Side-chain variation in a nanobody directed at an HPr domain-containing protein

The site on this HPr domain-containing protein poses a mixed chemical problem. Its helices expose methionine, phenylalanine and isoleucine side chains beside serines, backbone polar groups and strands bearing acidic residues. A binder has to cover the nonpolar surface without leaving buried polar groups unpaired.

Target sequence: MVSYKIMLNTINDVKNFVNIVSKYEFEVDLTSGRYVIDAKSIMGIFSLDLSKPIRLDAQCDANSKFIEEIKPFIVE

Starting nanobody (VHH): EVQLVESGGGLVQPGGSLTLSCAASGSVSWINATAWYRQAPGKKRELVAGINRAGLTLYMDSVKGRFTISRDNAKNSVYLQMNSLRAEDTAVYYCAAYELRPGIHGYFKDYWGQGTLVTVSS

The two are predicted to dock like this:
């Protein structure tokens, strides 16, 4: 499992992010405050407060290509 | 519990316009986002447009510029204005609402209306 902080600043960021996550079979969860949602759910993401960094937890190994694809959204 | 009722569907010619309405009742204060989905026969249900609590909107690419989602908070209603309709827009349109509650770990619930049929045909 790998964990990151991400920012989704625009609607296009959300659409692009969901497209990336949806290519993979493993679970990806997003946490914002007390809310935890499935990162493959565009309306779940859209329901979060996108003005703040969001915690991402992915059930993949650290050398997955997924990590390279989401790197533009990572903030720490 | 939240109840959603869609209306405004019907038969329209290509190039025409329709306005769909989604009226919400019940515990509506917890709804964080509302969206329109559609499902054509034999196809997967797909997201058409959404609006969240902050008023941010999103649209699928094929409807961008033709459809507009809007909200009337006083009426607990969300609307989909559909212009320049095409045959491929023919589907049952569903209103969906998404509930989030702070302080309850993992709480996320969706609600769905019964659907309203839109047919775009000559």
């Amino acid at each position: 499992m790998v964990s990151y902080k991400i920012m989704l600043n625009t609607i296009n960021d959300v659409k692009n992010f969901v497209n990336i996550v949806s290519k993979y079979e493993f679970e990806v969860d997003l946490t914002s405050g007390r809310y935890v949602i499935d990162a493959k759910s565009i309306m779940g993401i859209f329901s979060l407060d996108l003005s703040k960094p969001i915690r991402l937890d992915a059930q993949c190994d650290a050398n997955s290509k997924f990590i390279e694809e989401i790197k533009p959204f990572i903030v720490e | 519990e939240v109840q959603l009722v869609e209306s405004g569907g019907g038969l329209v010619q290509p190039g025409g316009s329709l306005t769909l309405s989604c009226a919400a009742s019940g515990s509506v204060s917890w709804i964080n986002a509302t969206a329109w989905y559609r499902q054509a026969p034999g196809k997967k249900r797909e997201l058409v447009a959404g609006i969240n609590r902050a008023g941010l909107t999103l649209y699928m690419d094929s409807v961008k510029g033709r459809f507009t989602i809007s909200r009337d908070n006083a009426k607990n209603s969300v609307y989909l204005q559909m212009n320049s309709l095409r045959a491929e827009d023919t589907a049952v349109y569903y209103c969906a609402a998404y509930e989030l509650r702070p302080g309850i770990h993992g709480y996320f619930k969706d609600y769905w209306g019964q659907g309203t049929l839109v047919t775009v045909s000559s």

Residues are numbered sequentially along each chain, not by an antibody scheme. All structures, and all judgements of whether a mutation strengthens, weakens or preserves binding, are computed rather than measured.

In the starting design, which is the first lead, binder Ala35, Tyr37, Leu47 and Tyr98 surround target Met43. Asn52, Leu56 and Leu58 of the binder's CDR2 loop meet target Phe46, and its CDR3 reaches target Tyr35 and Val36.

In trial 1, Phe108Arg produces essentially unaltered predicted binding. The CDR3 phenylalanine only grazes target Ser41 and Gly44, whereas arginine hydrogen bonds to that serine. The cost of drawing a charged group out of water may offset the new bond. The lead is unchanged.

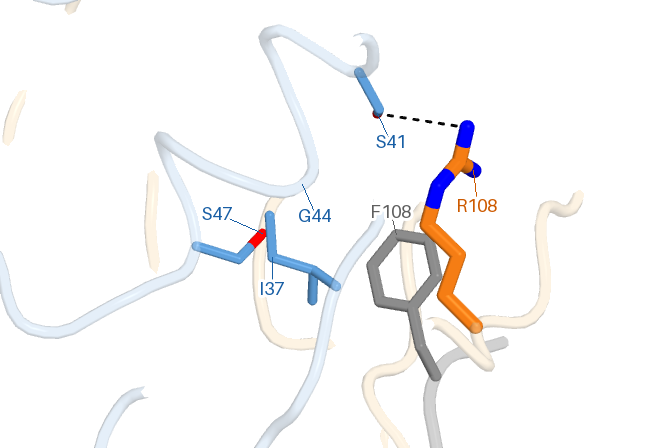
Phe108Arg, with the old side chain in gray, the new one in orange, and target Ile37, Ser41, Gly44 and Ser47 in blue. In every panel, a dashed line is a polar contact in that particular model; the discussion ignores those that don't recur across predictions.

Once Ile51Thr is in the sequence, in trial 2, affinity is expected to be about the same. Either side chain at this CDR2 position makes only marginal contact with target Phe46, which may explain the tolerance. Binder Leu100 picks up target Leu48, but the mutation is not kept.

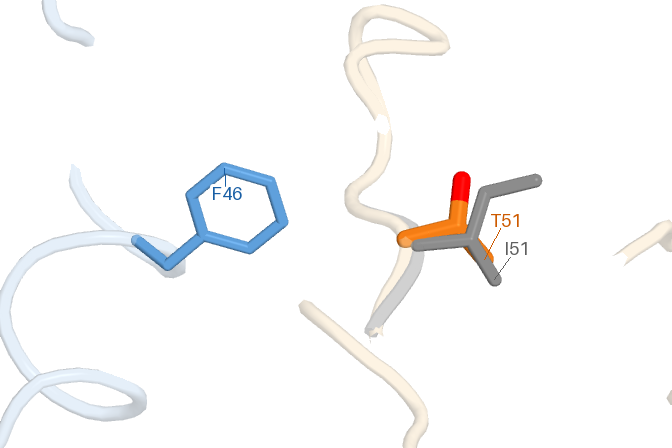
Ile51Thr beside target Phe46.

Leu56Tyr+Arg101Pro, trial 3, makes no real difference to modelled binding. In CDR2, tyrosine keeps the leucine's contact with target Phe46 but loses target Ile11, while CDR3 position 101 stays at the fringe of target Tyr35. Binder Asn32 gains a hydrogen bond to the backbone of target Ser47, possibly balancing the loss. Neither mutation is retained.

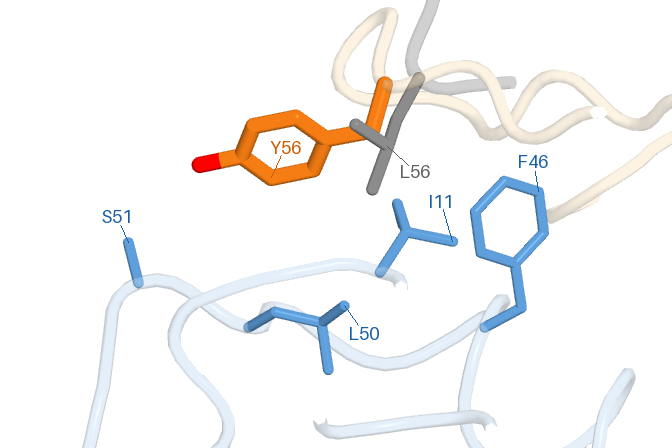
Leu56Tyr with target Ile11, Phe46, Leu50 and Ser51.

For the Gly50Tyr+Ile51Val variant of trial 4, predicted affinity stays roughly level. Where the CDR2 glycine hardly reached the target, tyrosine hydrogen bonds to the backbone of target Phe46 and Leu48 and rests against target Phe46 and Leu50. Binder Val51 makes no lasting contact. The binder shifts, gaining further contacts but separating its Ala33 from target Ser47 and its Leu58 from target Phe46. The exchange appears even, and the starting design remains the lead.

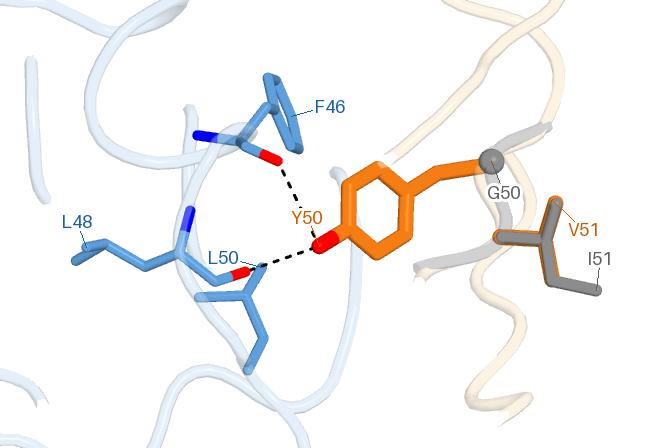
Gly50Tyr+Ile51Val near target Phe46, Leu48 and Leu50, with the old binder laid onto the new pose.

In trial 5, Ala33Arg+Tyr98Val is predicted to leave the nanobody binding far less tightly. In the current lead, Ala33 of CDR1 sits against target Ser47 and Tyr98 of CDR3 against target Met43. The variant cannot be placed reliably, so its contacts are unknown. Crowding by arginine and loss of the aromatic ring are both plausible causes, and the pair is dropped.

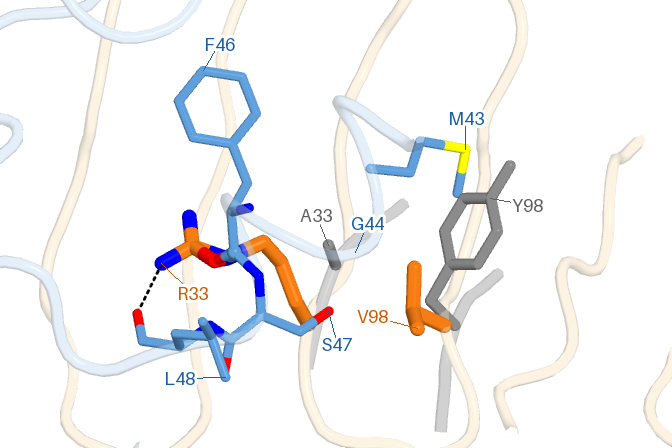
Ala33Arg+Tyr98Val with target Met43, Phe46 and Ser47.

Trial 6 compares Tyr98Phe with the current lead, and the computed outcome is positive for binding. Both rings lie against target Met43, and binder Leu100 now reaches target Leu48. Since only a hydroxyl is removed, the likely inference is that a wholly nonpolar ring better suits the methionine's surroundings. This variant becomes the current lead.

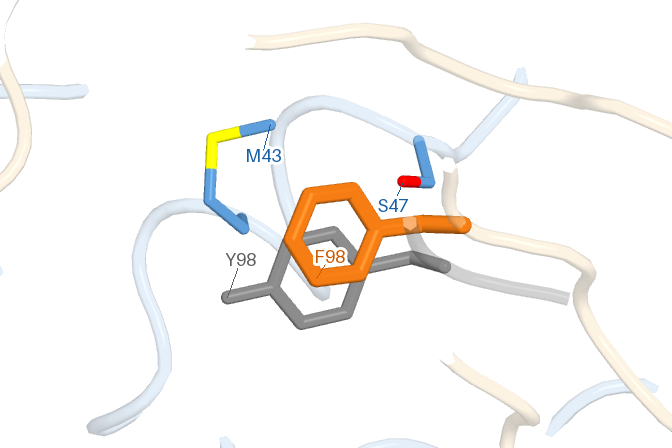
Tyr98Phe beside target Met43 and Ser47.

In trial 7, Asn32Tyr+Thr57Leu produces tighter predicted binding. The CDR1 tyrosine preserves the asparagine's contact with target Ser47 and adds both packing and a hydrogen bond with target Tyr35. Position 57 in CDR2 only brushes target Ile11 and Phe46, before and after. Elsewhere, binder Ala33 gains target Phe46 and binder Leu100 loses target Leu48. The contacts point toward the tyrosine, although neither mutation is tested alone. Both are carried forward.

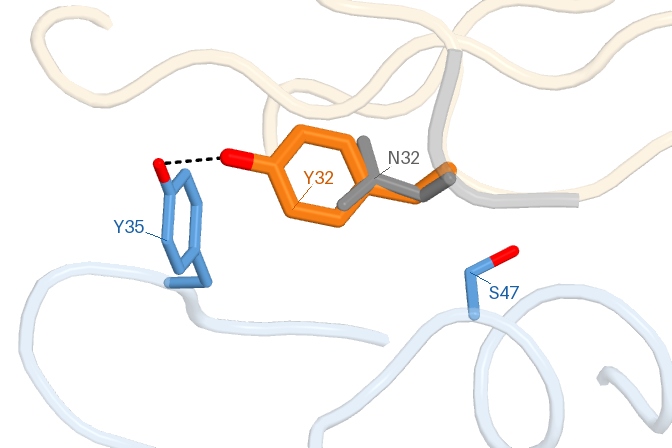
Asn32Tyr with target Tyr35 and Ser47.

With Ala33Val+Leu56Val+Phe108Asn in the sequence, in trial 8, expected affinity is much lower. Binder Val33 adds target Met43 to the alanine's contacts, while the shorter Val56 loses target Ile11. Binder Phe108, which in the current lead covers target Ile37, Met43 and Gly44, gives way to an asparagine that merely skims target Val36. Despite some new contacts nearby, binder Ala35 and Leu47 also lose target Met43. Disturbed nonpolar packing is a reasonable explanation, but no single mutation can be blamed, and none is kept.

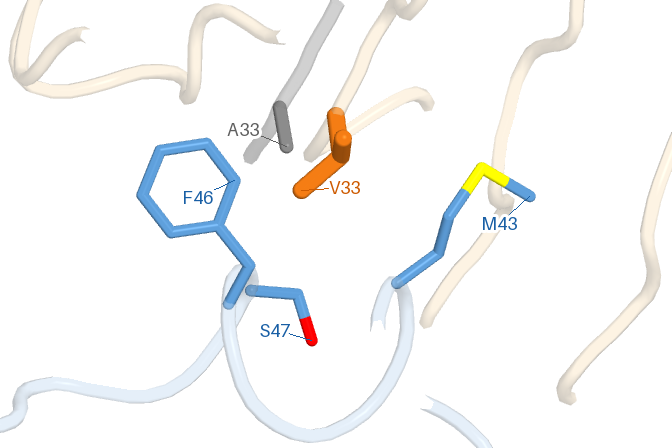
Ala33Val among target Met43, Phe46 and Ser47.

Trp30Arg+Phe98Arg, trial 9, severely impairs modelled binding. Position 30 in CDR1 gives up only a faint contact with target Tyr35. Binder Arg98 hydrogen bonds to target Ser41 instead of covering target Met43, and binder Phe108 comes away from target Met43 and Gly44. A charged group seems a poor substitute for a ring on this nonpolar patch, and the lead stands.

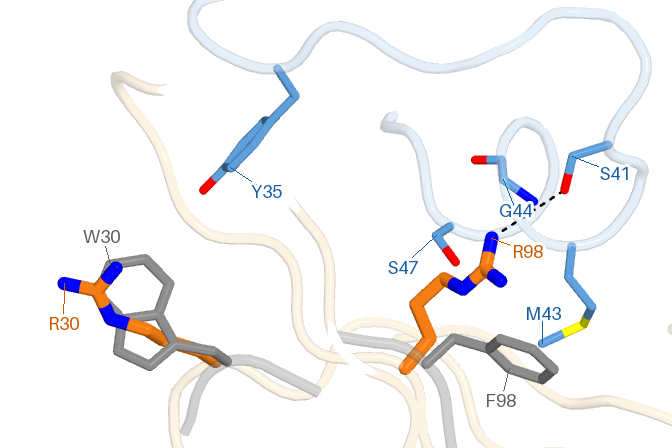
Trp30Arg+Phe98Arg with target Tyr35, Ser41, Met43 and Gly44.

For the Tyr32Met+Phe108His variant of trial 10, predicted affinity falls relative to the current lead. Methionine still meets target Ser47 but loses the hydrogen bond and packing with target Tyr35. The more polar histidine leaves target Ile37, Met43 and Gly44 and scarcely reaches target Ser41. Either loss could contribute, and both mutations are set aside.

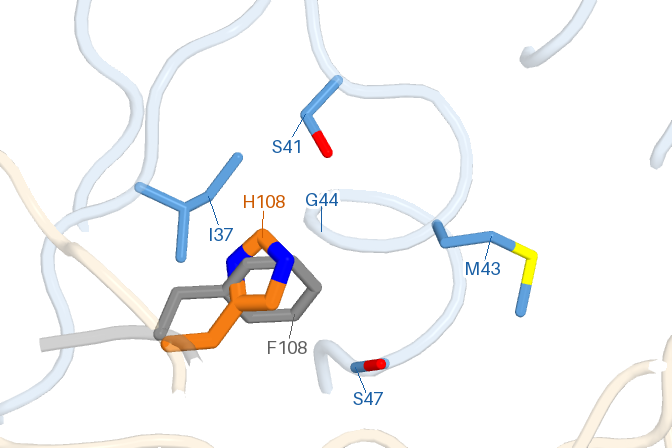
Phe108His with target Ile37, Ser41, Met43 and Gly44.

In trial 11, Tyr107Gly+Phe108Leu is expected to leave the nanobody binding more tightly. The CDR3 tyrosine hardly engages target Val36, whereas glycine forms a main-chain hydrogen bond with that residue's backbone. Leucine keeps only target Gly44 of the phenylalanine's partners. Binder Leu100 and His105 gain packing against target Leu48 and Asp29, respectively, while binder Leu56 loses target Ile11. Glycine's flexibility may let the loop settle along the target strand, though the leucine's share cannot be separated. Both enter the lead.

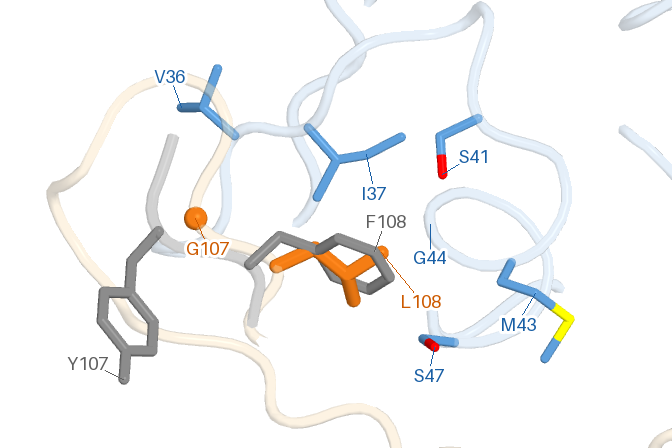
Tyr107Gly+Phe108Leu with target Val36, Ile37, Met43 and Gly44.

Trial 12 sets Trp30Ser+Leu56Met+His105Arg against the current lead, and the computed outcome favors binding. Binder position 30 has no stable target contact in either form. Methionine retains target Phe46 and extends to target Leu50. In CDR3, arginine replaces the histidine's hydrogen bond to target Asp29 with a salt bridge. The wider nonpolar contact or the charge pairing might help, but their effects are not isolated. All three mutations are carried forward.

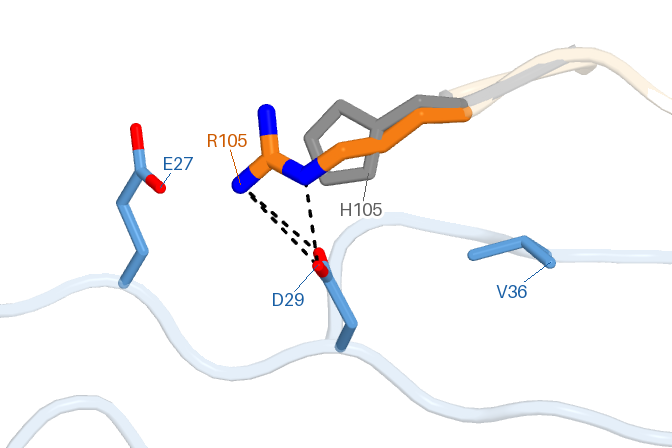
His105Arg near target Glu27, Asp29 and Val36.

In trial 13, Arg105Lys produces little change in predicted binding. Lysine keeps the packing and salt bridge with target Asp29 and also pairs with target Glu27. The extra pairing brings no evident benefit, perhaps because water competes for these charges. Arginine stays.

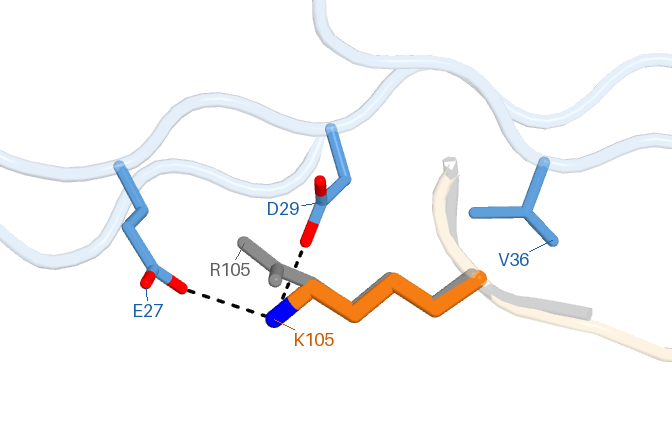
Arg105Lys near target Glu27, Asp29 and Val36.

Once Asn52Val is introduced, in trial 14, computed affinity is far lower. The CDR2 asparagine both touches target Phe46 and hydrogen bonds to its backbone. Valine contacts target Met43 and Phe46, but its side chain cannot make that bond. Packing is also lost between binder Tyr32, Ala33 and Met56 and target Tyr35, Ser47 and Leu50, respectively. The asparagine therefore appears to hold both CDR1 and CDR2 in position, and it is retained.

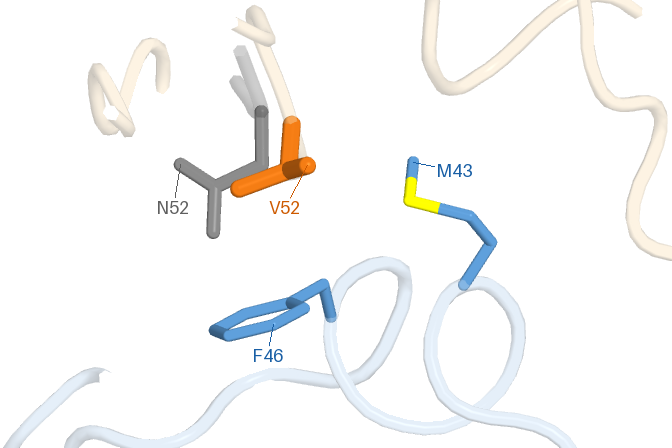
Asn52Val beside target Met43 and Phe46.

Asn52Tyr+Leu100Val+Arg105Lys, trial 15, is predicted to impair binding greatly. No dependable arrangement of the complex emerges, so new contacts cannot be described. The mutations remove the asparagine that bonds to target Phe46 and shorten the CDR3 leucine that spans target Tyr35, Ser47 and Leu48. Because Arg105Lys alone is tolerated, the other two are the likelier causes. The lead is unchanged.

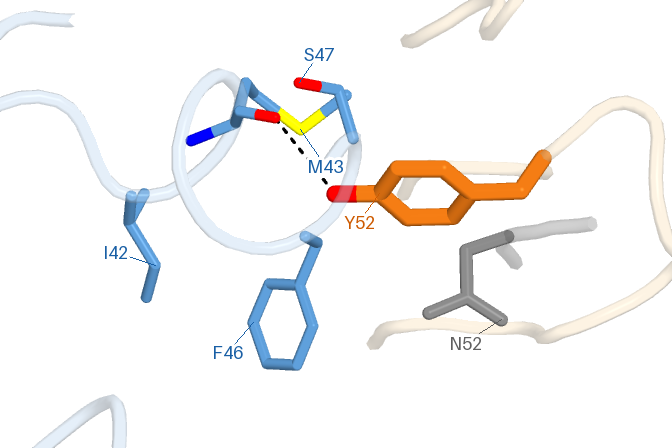
Asn52Tyr with target Ile42, Met43, Phe46 and Ser47.

For the Arg105Tyr variant of trial 16, modelled affinity stays about level. Tyrosine has no persistent target contact, so the salt bridge to target Asp29 disappears, as do the backbone bonds from binder Gly106 and Gly107 to target Val36. Binder Leu108 gains target Met43, but the contacts do not readily explain why the losses cost so little. The mutation is not adopted.

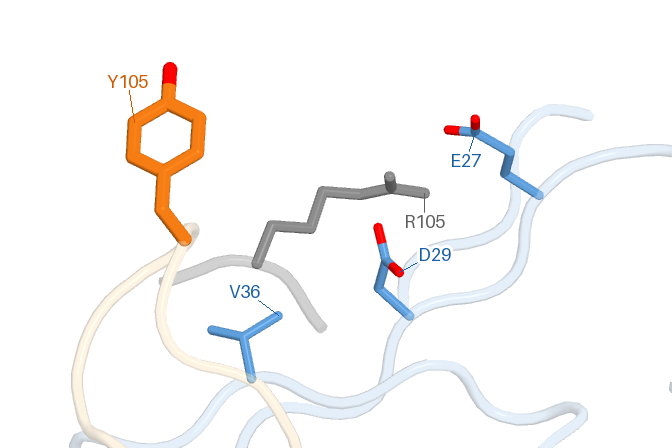
Arg105Tyr near target Glu27, Asp29 and Val36.

The best design overall is the lead from trial 12, which is predicted to bind far better than the start and has a confidently modelled interface. It carries Trp30Ser+Asn32Tyr+Leu56Met+Thr57Leu+Tyr98Phe+His105Arg+Tyr107Gly+Phe108Leu.

Final sequence: EVQLVESGGGLVQPGGSLTLSCAASGSVSSIYATAWYRQAPGKKRELVAGINRAGMLLYMDSVKGRFTISRDNAKNSVYLQMNSLRAEDTAVYYCAAFELRPGIRGGLKDYWGQGTLVTVSS

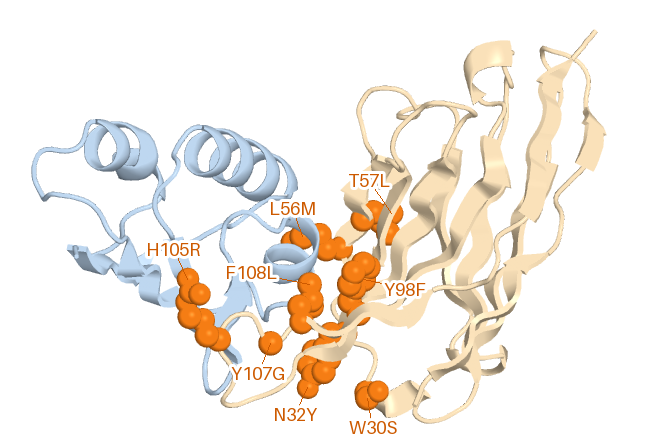
The whole final complex, with the target in pale blue, the binder in pale orange and the side chains that differ from the start as orange spheres.

The predictions favor a binder that covers target Met43 and Phe46 with nonpolar side chains while satisfying the neighboring backbone. The clearest evidence, from single mutations, supports phenylalanine at binder position 98 and a hydrogen-bonding asparagine at 52. Binder Ala35, Leu47, Met56, Leu58 and Leu100 fill out the modelled nonpolar face. Combined mutations suggest, less directly, a tyrosine at 32 against target Tyr35, a small residue at 33, and glycine at 107 followed by leucine, where CDR3 runs along target Val36.

Arginine or lysine at binder position 105 complements target Asp29, although the charge appears dispensable, and position 51 tolerates the substitutions tried. The predictions disfavor variants that replace binder Asn52, enlarge Ala33 or remove the aromatic ring at 98, and an added hydrogen bond or salt bridge is not by itself enough to raise predicted affinity.